# Reading an antibody interface on a bacterial Rieske protein

The target, a bacterial Rieske domain-containing protein: MSDVERKIKKIKVAHVEDVQENQAIGIEVEGISFLIVKKDGKIYVFEDRCSHQEMPISENYDLEGGKLICMWHGAEFELETGKNLSMPAPAPIKKFETEINNGEIFVIIE

The starting antibody Fv: VH: EVQLVESGGGLVQPGGSLRLSCAASGFTSSIPFMSWVRQAPGKGLEWVATILLSSGRTYYLDSVKGRFTISRDSSKNTLYLQMNSLRAEDTAVYYCAPVDLGAFAYWGQGTLVTVSS VL: DIQMTQSPSSLSASVGDRVTITCKASQNIYSVLAWYQQKPGKAPKTLIYLASTLQTGVPSRFSGSGSGTDFTLTISSLQPEDFATYFCLQAHRNTFTFGQGTKVEIK

Predicted complex (target, then binder):
């Protein structure tokens, strides 16, 4: 079984210590802009691109009540799923499956 | 033409209350946020509060939390700032200002609040 | 939470001088920084947003640069109407913090 044949790829994006509780950071790895969120001890990884006008969420955001809020225009997303919860967001943001190994955060692509 | 008209300022005793209003008009597109910004006489600018117009979510300067409430009447395009338990250090000109792309895009002329015994 | 340190607090300059004002953020604010001009008795006027984008109607002698934590406003050739106080503003996340201001006086 080849990881390329199954279209599964794991990319290290950060260490868990790179992100503080109740914080998000943006990082570009292999041409993909990742948004990494730590909330209530959990790590969530999304594409760092608001579904409204594609602005980078990492640059202007809020985290409250299980929501990720893009503060460019106030689009709200469910933190657990990336599902869009309010206008003006027309679609969910892409959420990546993650694995944490020795404090390293890996995302599963494809 | 964008117009922002603040009103409701005046002289009030410490511990008193005052409600500021901002009538907003002339926007050609949806404004996501409205804010109050203040300036004490001879001092710098200080952000006070912001409201996200779509959801009503609010944000406050720490020193005014629990005393001030930002709100809006969506049917009238009117922004409010309810100020309770006023202190001398709240003395300032209060501006309302919409936020777009992380900046206060337009500014009203302000309304003066004086808290003095 | 985010502190903005603006320098200098004041300066004197002659018409035609290049003027530089700096702001430092206590943490990374990416490019979410704006610059304002305020003249006595007037409301502030927006000069620059997103660190370097010039607001419509603002003369091209004004420019902004920087990202992350260090930001600069430059007036390439000071004019008499530029006598004013200048403020930076950070808007990263859900709060707004102004620098303390820089008063520019004509020598």
């Amino acid at each position: 079984m080849s990881d390329v044949e199954r279209k599964i790829k794991k990319i290290k994006v950060a260490h868990v210590e790179d992100v503080q509780e109740n914080q998000a950071i943006g990082i570009e790895v292999e041409g993909i802009s990742f948004l990494i969120v730590k909330k209530d001890g959990k790590i969530y990884v999304f594409e760092d691109r608001c579904s409204h006008q594609e602005m980078p969420i990492s640059e202007n955001y809020d985290l409250e009540g299980g929501k990720l809020i893009c503060m460019w225009h106030g689009a709200e997303f469910e933190l657990e799923t990336g599902k869009n919860l309010s206008m003006p967001a027309p679609a969910p943001i892409k959420k990546f499956e993650t694995e944490i190994n020795n404090g390293e955060i890996f995302v599963i692509i494809e | 033409e964008v117009q922002l008209v603040e009103s409701g300022g005046g002289l009030v005793q410490p511990g008193g209350s005052l409600r500021l209003s901002c009538a907003a008009s002339g926007f050609t597109s949806s404004i996501p946020f409205m804010s109050w910004v203040r300036q004490a006489p001879g001092k710098g600018l200080e952000w006070v509060a912001t409201i996200l117009l779509s959801s009503g979510r609010t944000y406050y300067l720490d020193s005014v939390k629990g005393r001030f409430t930002i709100s809006r009447d969506s049917s009238k395009n009117t922004l409010y700032l309810q100020m309770n338990s006023l202190r001398a250090e709240d003395t300032a000109v209060y501006y309302c200002a919409p936020v777009d792309l992380g900046a206060f895009a337009y500014w009203g002329q302000g309304t003066l609040v004086t808290v003095s015994s | 939470d985010i502190q903005m340190t603006q320098s200098p607090s004041s300066l004197s300059a002659s018409v035609g001088d290049r003027v530089t004002i700096t702001c430092k953020a206590s943490q990374n604010i990416y490019s979410v920084l704006a610059w304002y001009q305020q003249k006595p008795g007037k409301a502030p006027k927006t000069l620059i947003y997103l660190a370097s984008t010039l607001q419509t109607g603002v003369p091209s002698r004004f420019s902004g640069s920087g990202s992350g934590t260090d930001f600069t406003l430059t007036i390439s050739s000071l004019q008499p109407e530029d006598f004013a106080t200048y403020f930076c503003l950070q808007a990263h996340r859900n709060t707004f913090t102004f620098g303390q201001g820089t008063k520019v006086e004509i020598k």

The site includes target Ser58 and Glu59 in a helix, Tyr61, Asp62, Glu64, Ile69 and Glu76 on strands, and a loop holding Met71, Trp72 and His73. All structures and binding outcomes here come from prediction, and none has been measured.

Antibody residues carry HC (heavy chain) or LC (light chain), numbered sequentially along each chain; unprefixed residues belong to the target. Each variant is compared with the parent, the best design so far.

## LC asparagine 94 to arginine

Q: What does a positive charge do here in CDR-L3?

A: It is predicted to be neutral. A hydrogen bond to Asp62 becomes a salt bridge, but contacts with Ser58 and Tyr61 lapse elsewhere, perhaps offsetting it. The parent stays.

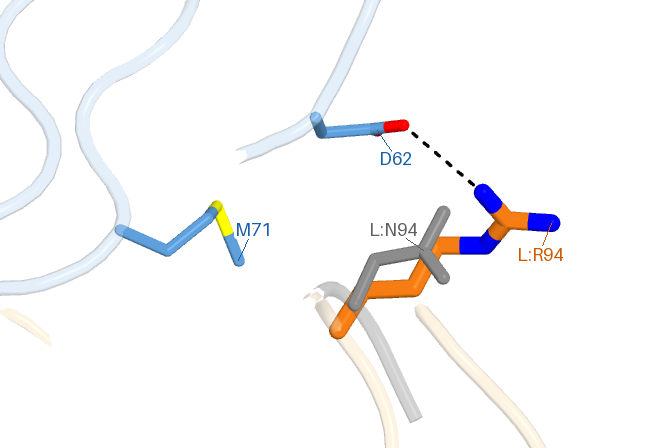
LC asparagine 94 to arginine near Asp62 and Met71, with old side chains gray, new ones orange and target residues blue. Here and below, any dashes link polar atoms that lie close in one sampled model; the description keeps to bonds found in a majority of the models.

## LC valine 32 to leucine

Q: How does a longer aliphatic side chain fare in CDR-L1?

A: The replacement is predicted to be harmless. Leucine keeps Trp72 and trades Glu59 for Asn60, while LC His92 loses some packing. It is not adopted.

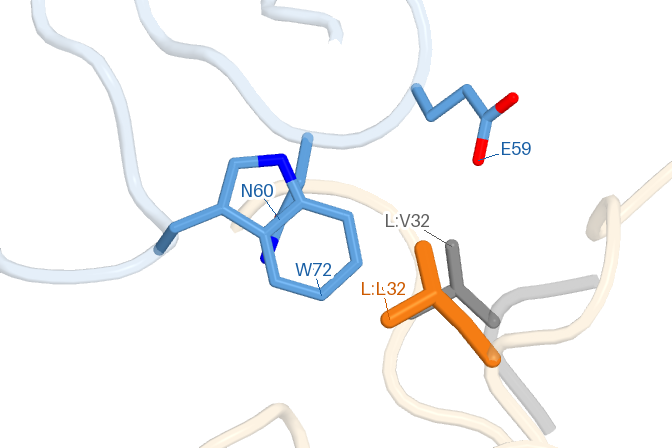
LC valine 32 to leucine, with Glu59, Asn60 and Trp72.

## HC serine 54 to tyrosine, LC asparagine 94 to arginine, LC phenylalanine 96 to tyrosine

Q: What follows from changing CDR-H2 and CDR-L3 together?

A: The combination is predicted to be beneficial and becomes the parent. HC Tyr54 reaches Met87 and Pro88, which serine left uncovered. LC Arg94 pairs with Asp62, and LC Tyr96 makes no lasting contact. The new nonpolar packing is a plausible cause, though untested alone.

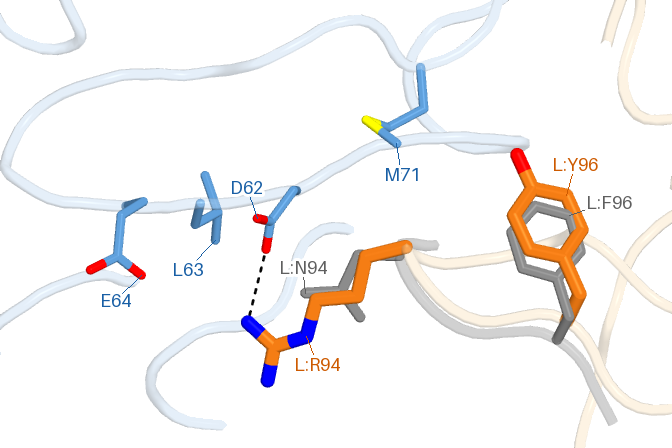
LC asparagine 94 to arginine and phenylalanine 96 to tyrosine, with Asp62, Glu64 and Met71.

## HC leucine 101 to serine

Q: Does a small polar residue suit CDR-H3?

A: This variant is predicted to be neutral and is set aside. Leucine only grazes Met55 and Trp72, and serine still brushes Trp72, so little seems at stake.

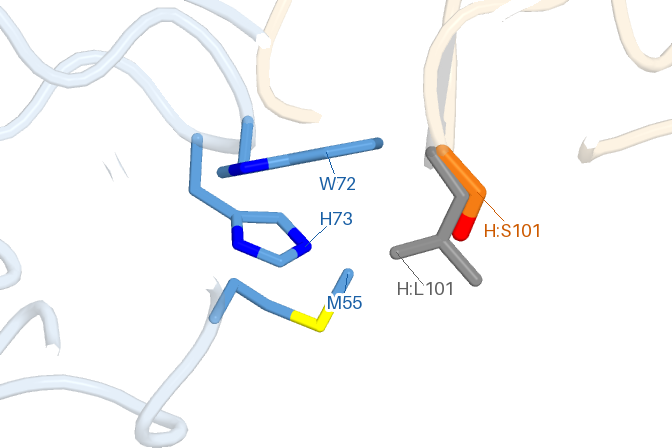
HC leucine 101 to serine, with Met55, Trp72 and His73.

## HC leucine 52 to tyrosine

Q: What happens with a ring at this CDR-H2 position?

A: It is predicted to be harmful, so leucine stays. Tyrosine keeps Met71 and adds Gly74, and salt bridges appear elsewhere. These contacts do not explain the decline.

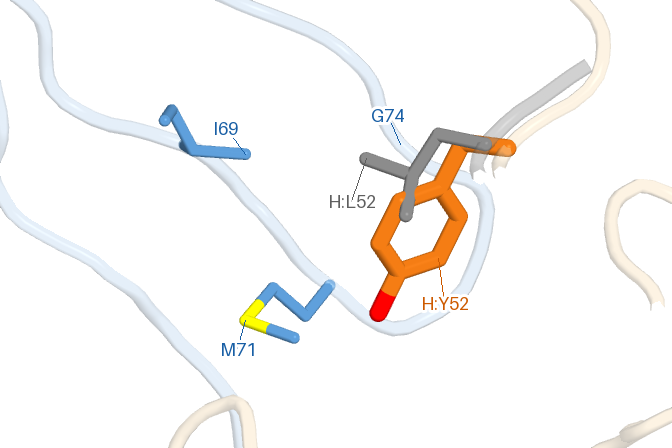
HC leucine 52 to tyrosine, with Ile69, Met71 and Gly74.

## HC phenylalanine 33 to leucine, tyrosine 54 to tryptophan, tyrosine 59 to glutamate

Q: How does exchanging these CDR-H1 and CDR-H2 aromatics play out?

A: The set is predicted to be harmless but is not kept. HC Leu33 retains only His73, HC Trp54 only Met87, and HC Glu59 abandons Asp62 and Met71. HC Arg57 shifts its pairing from Glu76 to Asp62 and Glu64, possibly compensating.

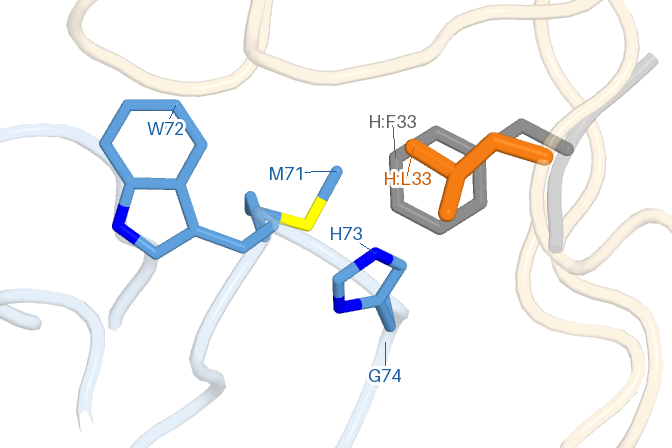
HC phenylalanine 33 to leucine, with Met71, His73 and Gly74.

## HC tyrosine 54 to histidine, serine 55 to leucine, arginine 57 to methionine

Q: What comes of reworking CDR-H2 this way?

A: The variant is predicted to be deleterious and is dropped. HC His54 exchanges packing against Met87 and Pro88 for backbone hydrogen bonds. Glu76 loses its hydrogen bond from HC Ser55 and its salt bridge from HC Arg57; leaving that carboxylate beside leucine may be costly.

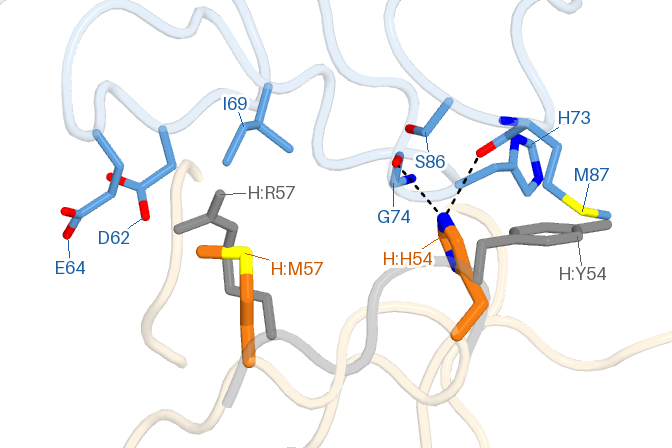
HC tyrosine 54 to histidine and arginine 57 to methionine, with Ile69, Gly74 and Met87.

## HC tyrosine 54 to leucine, LC histidine 92 to tyrosine, LC arginine 93 to tryptophan

Q: How do larger CDR-L3 rings fare alongside an aliphatic CDR-H2 replacement?

A: Together they are predicted to be strongly harmful, and the parent stands. HC Leu54 loses Pro88. LC Tyr92 bonds to the Ser58 backbone instead of Glu59 and Tyr61, while LC Trp93 touches Tyr61 without arginine's hydrogen bonds. The blame cannot be divided.

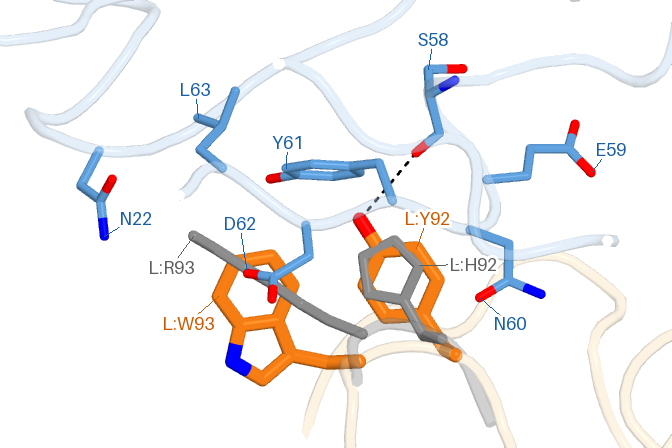
LC histidine 92 to tyrosine and arginine 93 to tryptophan, with Ser58, Glu59 and Tyr61.

## HC phenylalanine 33 to threonine

Q: What if this CDR-H1 residue shrinks?

A: The change is predicted to be neutral and is not retained. Phenylalanine covers Met71, His73 and Gly74; threonine merely skims His73. HC Leu52 picks up Gly74 and HC Leu101 meets Met55, perhaps making up the difference.

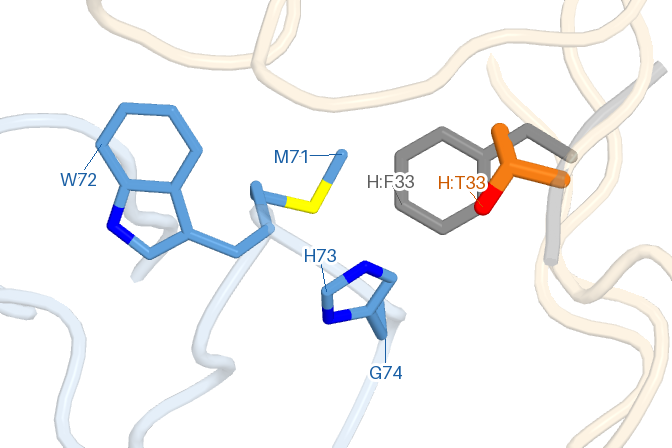
HC phenylalanine 33 to threonine, with Met71, His73 and Gly74.

## HC phenylalanine 33 to serine, HC aspartate 100 to leucine, LC arginine 93 to isoleucine

Q: What do these replacements across CDR-H1, CDR-H3 and CDR-L3 yield?

A: They are predicted to be deleterious and are discarded. HC Ser33 and HC Leu100 both lose touch with His73. LC Ile93 rests against Tyr61 but gives up hydrogen bonds to it and Asn22. This time no new contacts appear elsewhere.

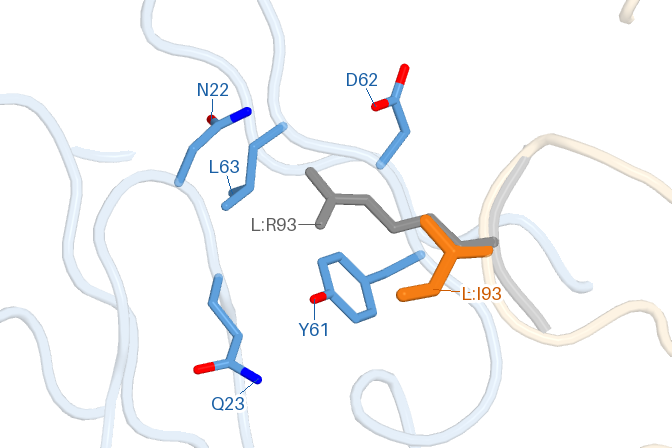
LC arginine 93 to isoleucine, with Asn22 and Tyr61.

## HC arginine 57 to phenylalanine, HC leucine 101 to isoleucine, LC arginine 93 to glutamine

Q: What results from removing charges in CDR-H2 and CDR-L3 while reshaping CDR-H3?

A: This variant is predicted to be severely harmful and goes no further. HC Phe57 lies against Glu64, losing Ile69 and the Glu76 salt bridge. HC Ile101 meets Trp72, and LC Gln93 keeps Tyr61 packing while bonding to Asn60. Shedding positive charge probably suits this acidic surface poorly.

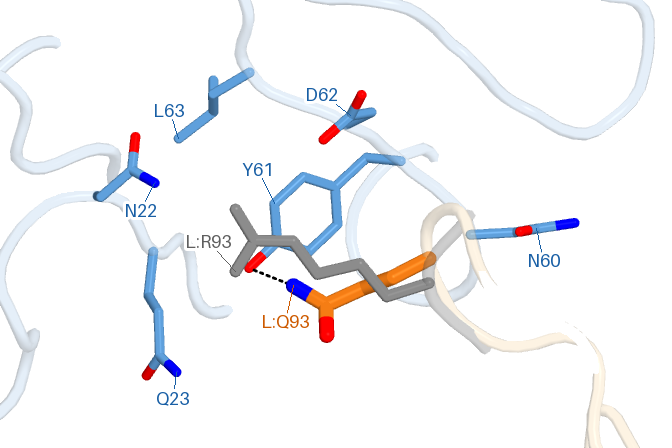
LC arginine 93 to glutamine, with Asn22, Asn60 and Tyr61.

## HC tyrosine 54 to phenylalanine

Q: Does this CDR-H2 hydroxyl matter?

A: Its removal is predicted to be harmless. Phenylalanine covers Met87 and Pro88 as tyrosine does, suggesting that the ring is sufficient. Tyrosine remains.

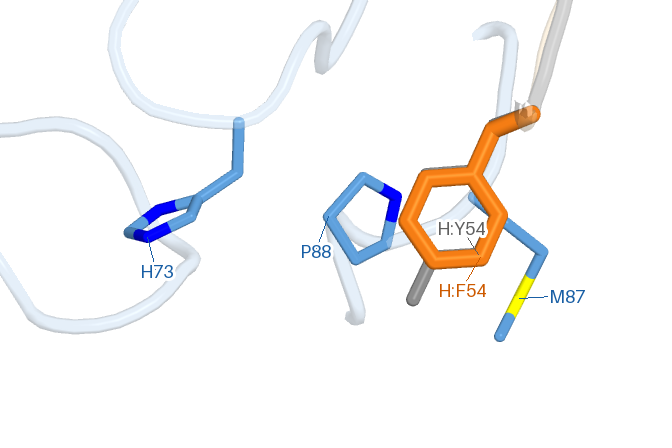
HC tyrosine 54 to phenylalanine, with Met87 and Pro88.

## LC tyrosine 30 to tryptophan

Q: What does a broader ring do in CDR-L1?

A: Tryptophan is predicted to be helpful, giving a new parent. Both rings lie against Glu59. LC Arg93 gains backbone-mediated hydrogen bonds with Asn60 and Tyr61, although some packing elsewhere fades. The indole may seat the light chain more favorably.

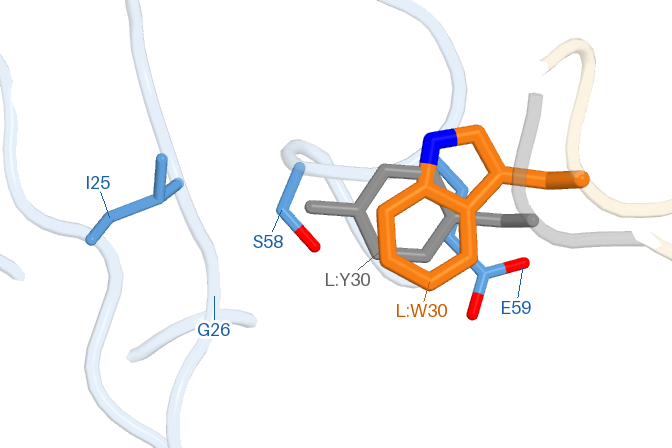
LC tyrosine 30 to tryptophan, with Ser58 and Glu59.

## LC arginine 93 to glycine

Q: What if this CDR-L3 side chain disappears?

A: The loss is predicted to be neutral, and arginine stays. Contact with Tyr61 goes, but the backbone hydrogen bond to Asn60 survives. In this parent the side chain seems dispensable.

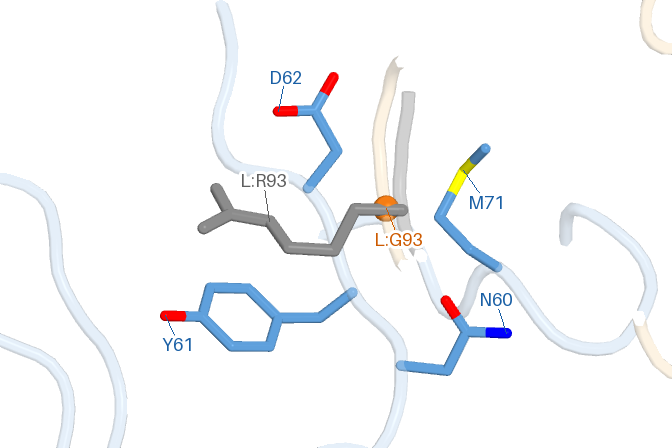
LC arginine 93 to glycine, with Asn60 and Tyr61.

## LC valine 32 to leucine

Q: How does this CDR-L1 replacement fare in the current parent?

A: Here it is predicted to be beneficial and is carried forward. Valine now touches only Trp72, so leucine adds Asn60 without surrendering Glu59, and HC Tyr59 regains packing against Asp62. The altered surroundings may explain why the earlier attempt made no difference.

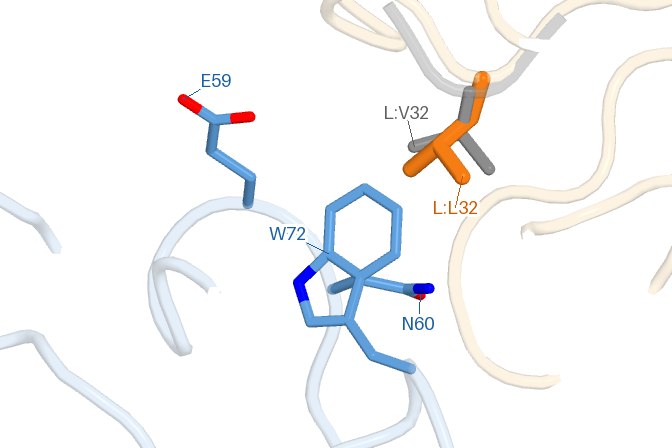
LC valine 32 to leucine, with Glu59, Asn60 and Trp72.

## HC phenylalanine 33 to tyrosine, HC tyrosine 59 to glycine, LC leucine 50 to asparagine

Q: What happens when CDR-H1, CDR-H2 and CDR-L2 change together?

A: The result is predicted to be highly deleterious, leaving the parent in place. HC Tyr33 swaps its packing for a hydrogen bond to the Met71 backbone. HC Gly59 loses Asp62 and Met71, and LC Asn50 loses Trp72. Uncovering this hydrophobic loop from several sides is a likely cause.

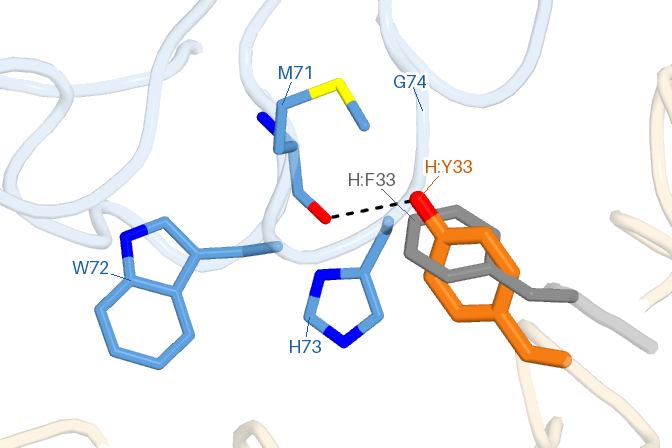
HC phenylalanine 33 to tyrosine, with Met71, Trp72 and His73.

## HC tyrosine 54 to asparagine, serine 55 to asparagine, arginine 57 to leucine

Q: How do amides and a leucine serve CDR-H2?

A: They are predicted to be harmful and are not kept. HC Asn54 hydrogen-bonds to Gly74, Ser86 and Met87, and HC Asn55 still bonds to Glu76, but HC Leu57 hardly reaches the target. The polar contacts apparently cannot replace the lost ring packing and salt bridge.

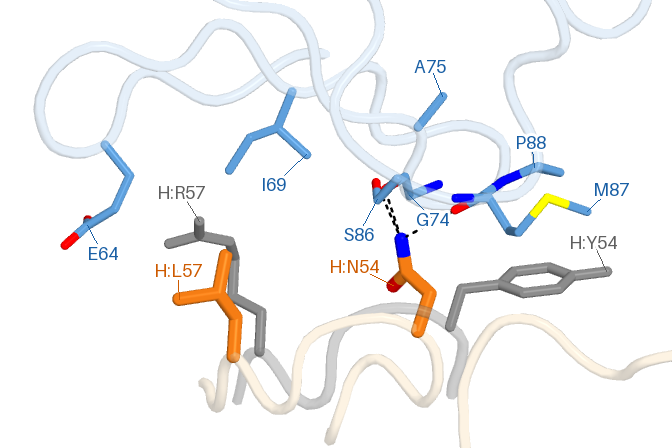
HC tyrosine 54 to asparagine and arginine 57 to leucine, with Glu64, Gly74 and Met87.

## LC arginine 93 to tyrosine

Q: How does a phenol ring fare at this CDR-L3 position?

A: It is predicted to be deleterious, so arginine remains. Tyrosine keeps the Asn60 bond and lies against Tyr61 and Asp62, losing the Tyr61 backbone bond. Since glycine tolerates that loss, an awkwardly placed ring is the likelier explanation.

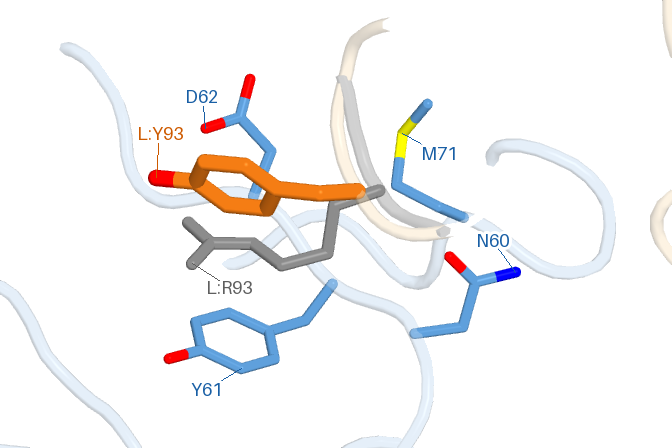
LC arginine 93 to tyrosine, with Asn60, Tyr61 and Asp62.

## What this target wants from a binder

The best design overall: VH: EVQLVESGGGLVQPGGSLRLSCAASGFTSSIPFMSWVRQAPGKGLEWVATILLYSGRTYYLDSVKGRFTISRDSSKNTLYLQMNSLRAEDTAVYYCAPVDLGAFAYWGQGTLVTVSS VL: DIQMTQSPSSLSASVGDRVTITCKASQNIWSLLAWYQQKPGKAPKTLIYLASTLQTGVPSRFSGSGSGTDFTLTISSLQPEDFATYFCLQAHRRTYTFGQGTKVEIK

It carries HC Tyr54 and LC Trp30, Leu32, Arg94 and Tyr96. It is predicted to bind far better than the start, with a confidently modelled interface.

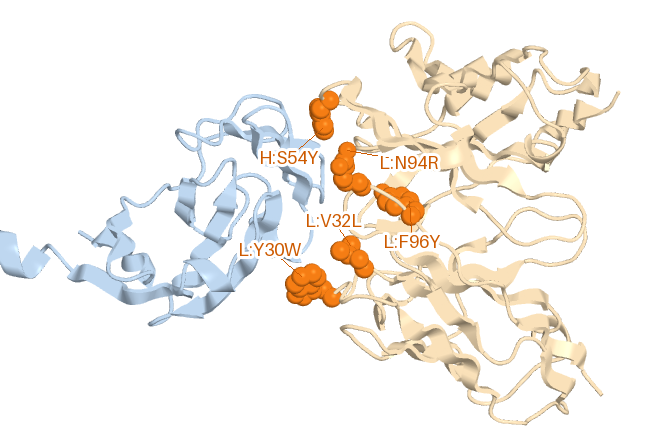
The final complex, with target pale blue, binder pale orange and side chains differing from the start as orange spheres.

The predictions favor tryptophan at LC 30 against Glu59 and, with it, leucine at LC 32 against Asn60 and Trp72. These have the clearest individual support. They also favor tyrosine or phenylalanine at HC 54 over Met87 and Pro88, and leucine over tyrosine at HC 52.

The acidic surface seems to suit HC Ser55 and HC Arg57 at Glu76, and LC Arg94 at Asp62, although the first pair is never tested singly and the last is neutral alone. LC His92 and the LC 93 backbone hold the stretch from Glu59 to Asn60. HC 33 and HC 101 tolerate smaller residues.

The predictions argue against a ring at LC 93, against combinations that remove HC Arg57, and against stripping several contacts from Met71 and Trp72 at once.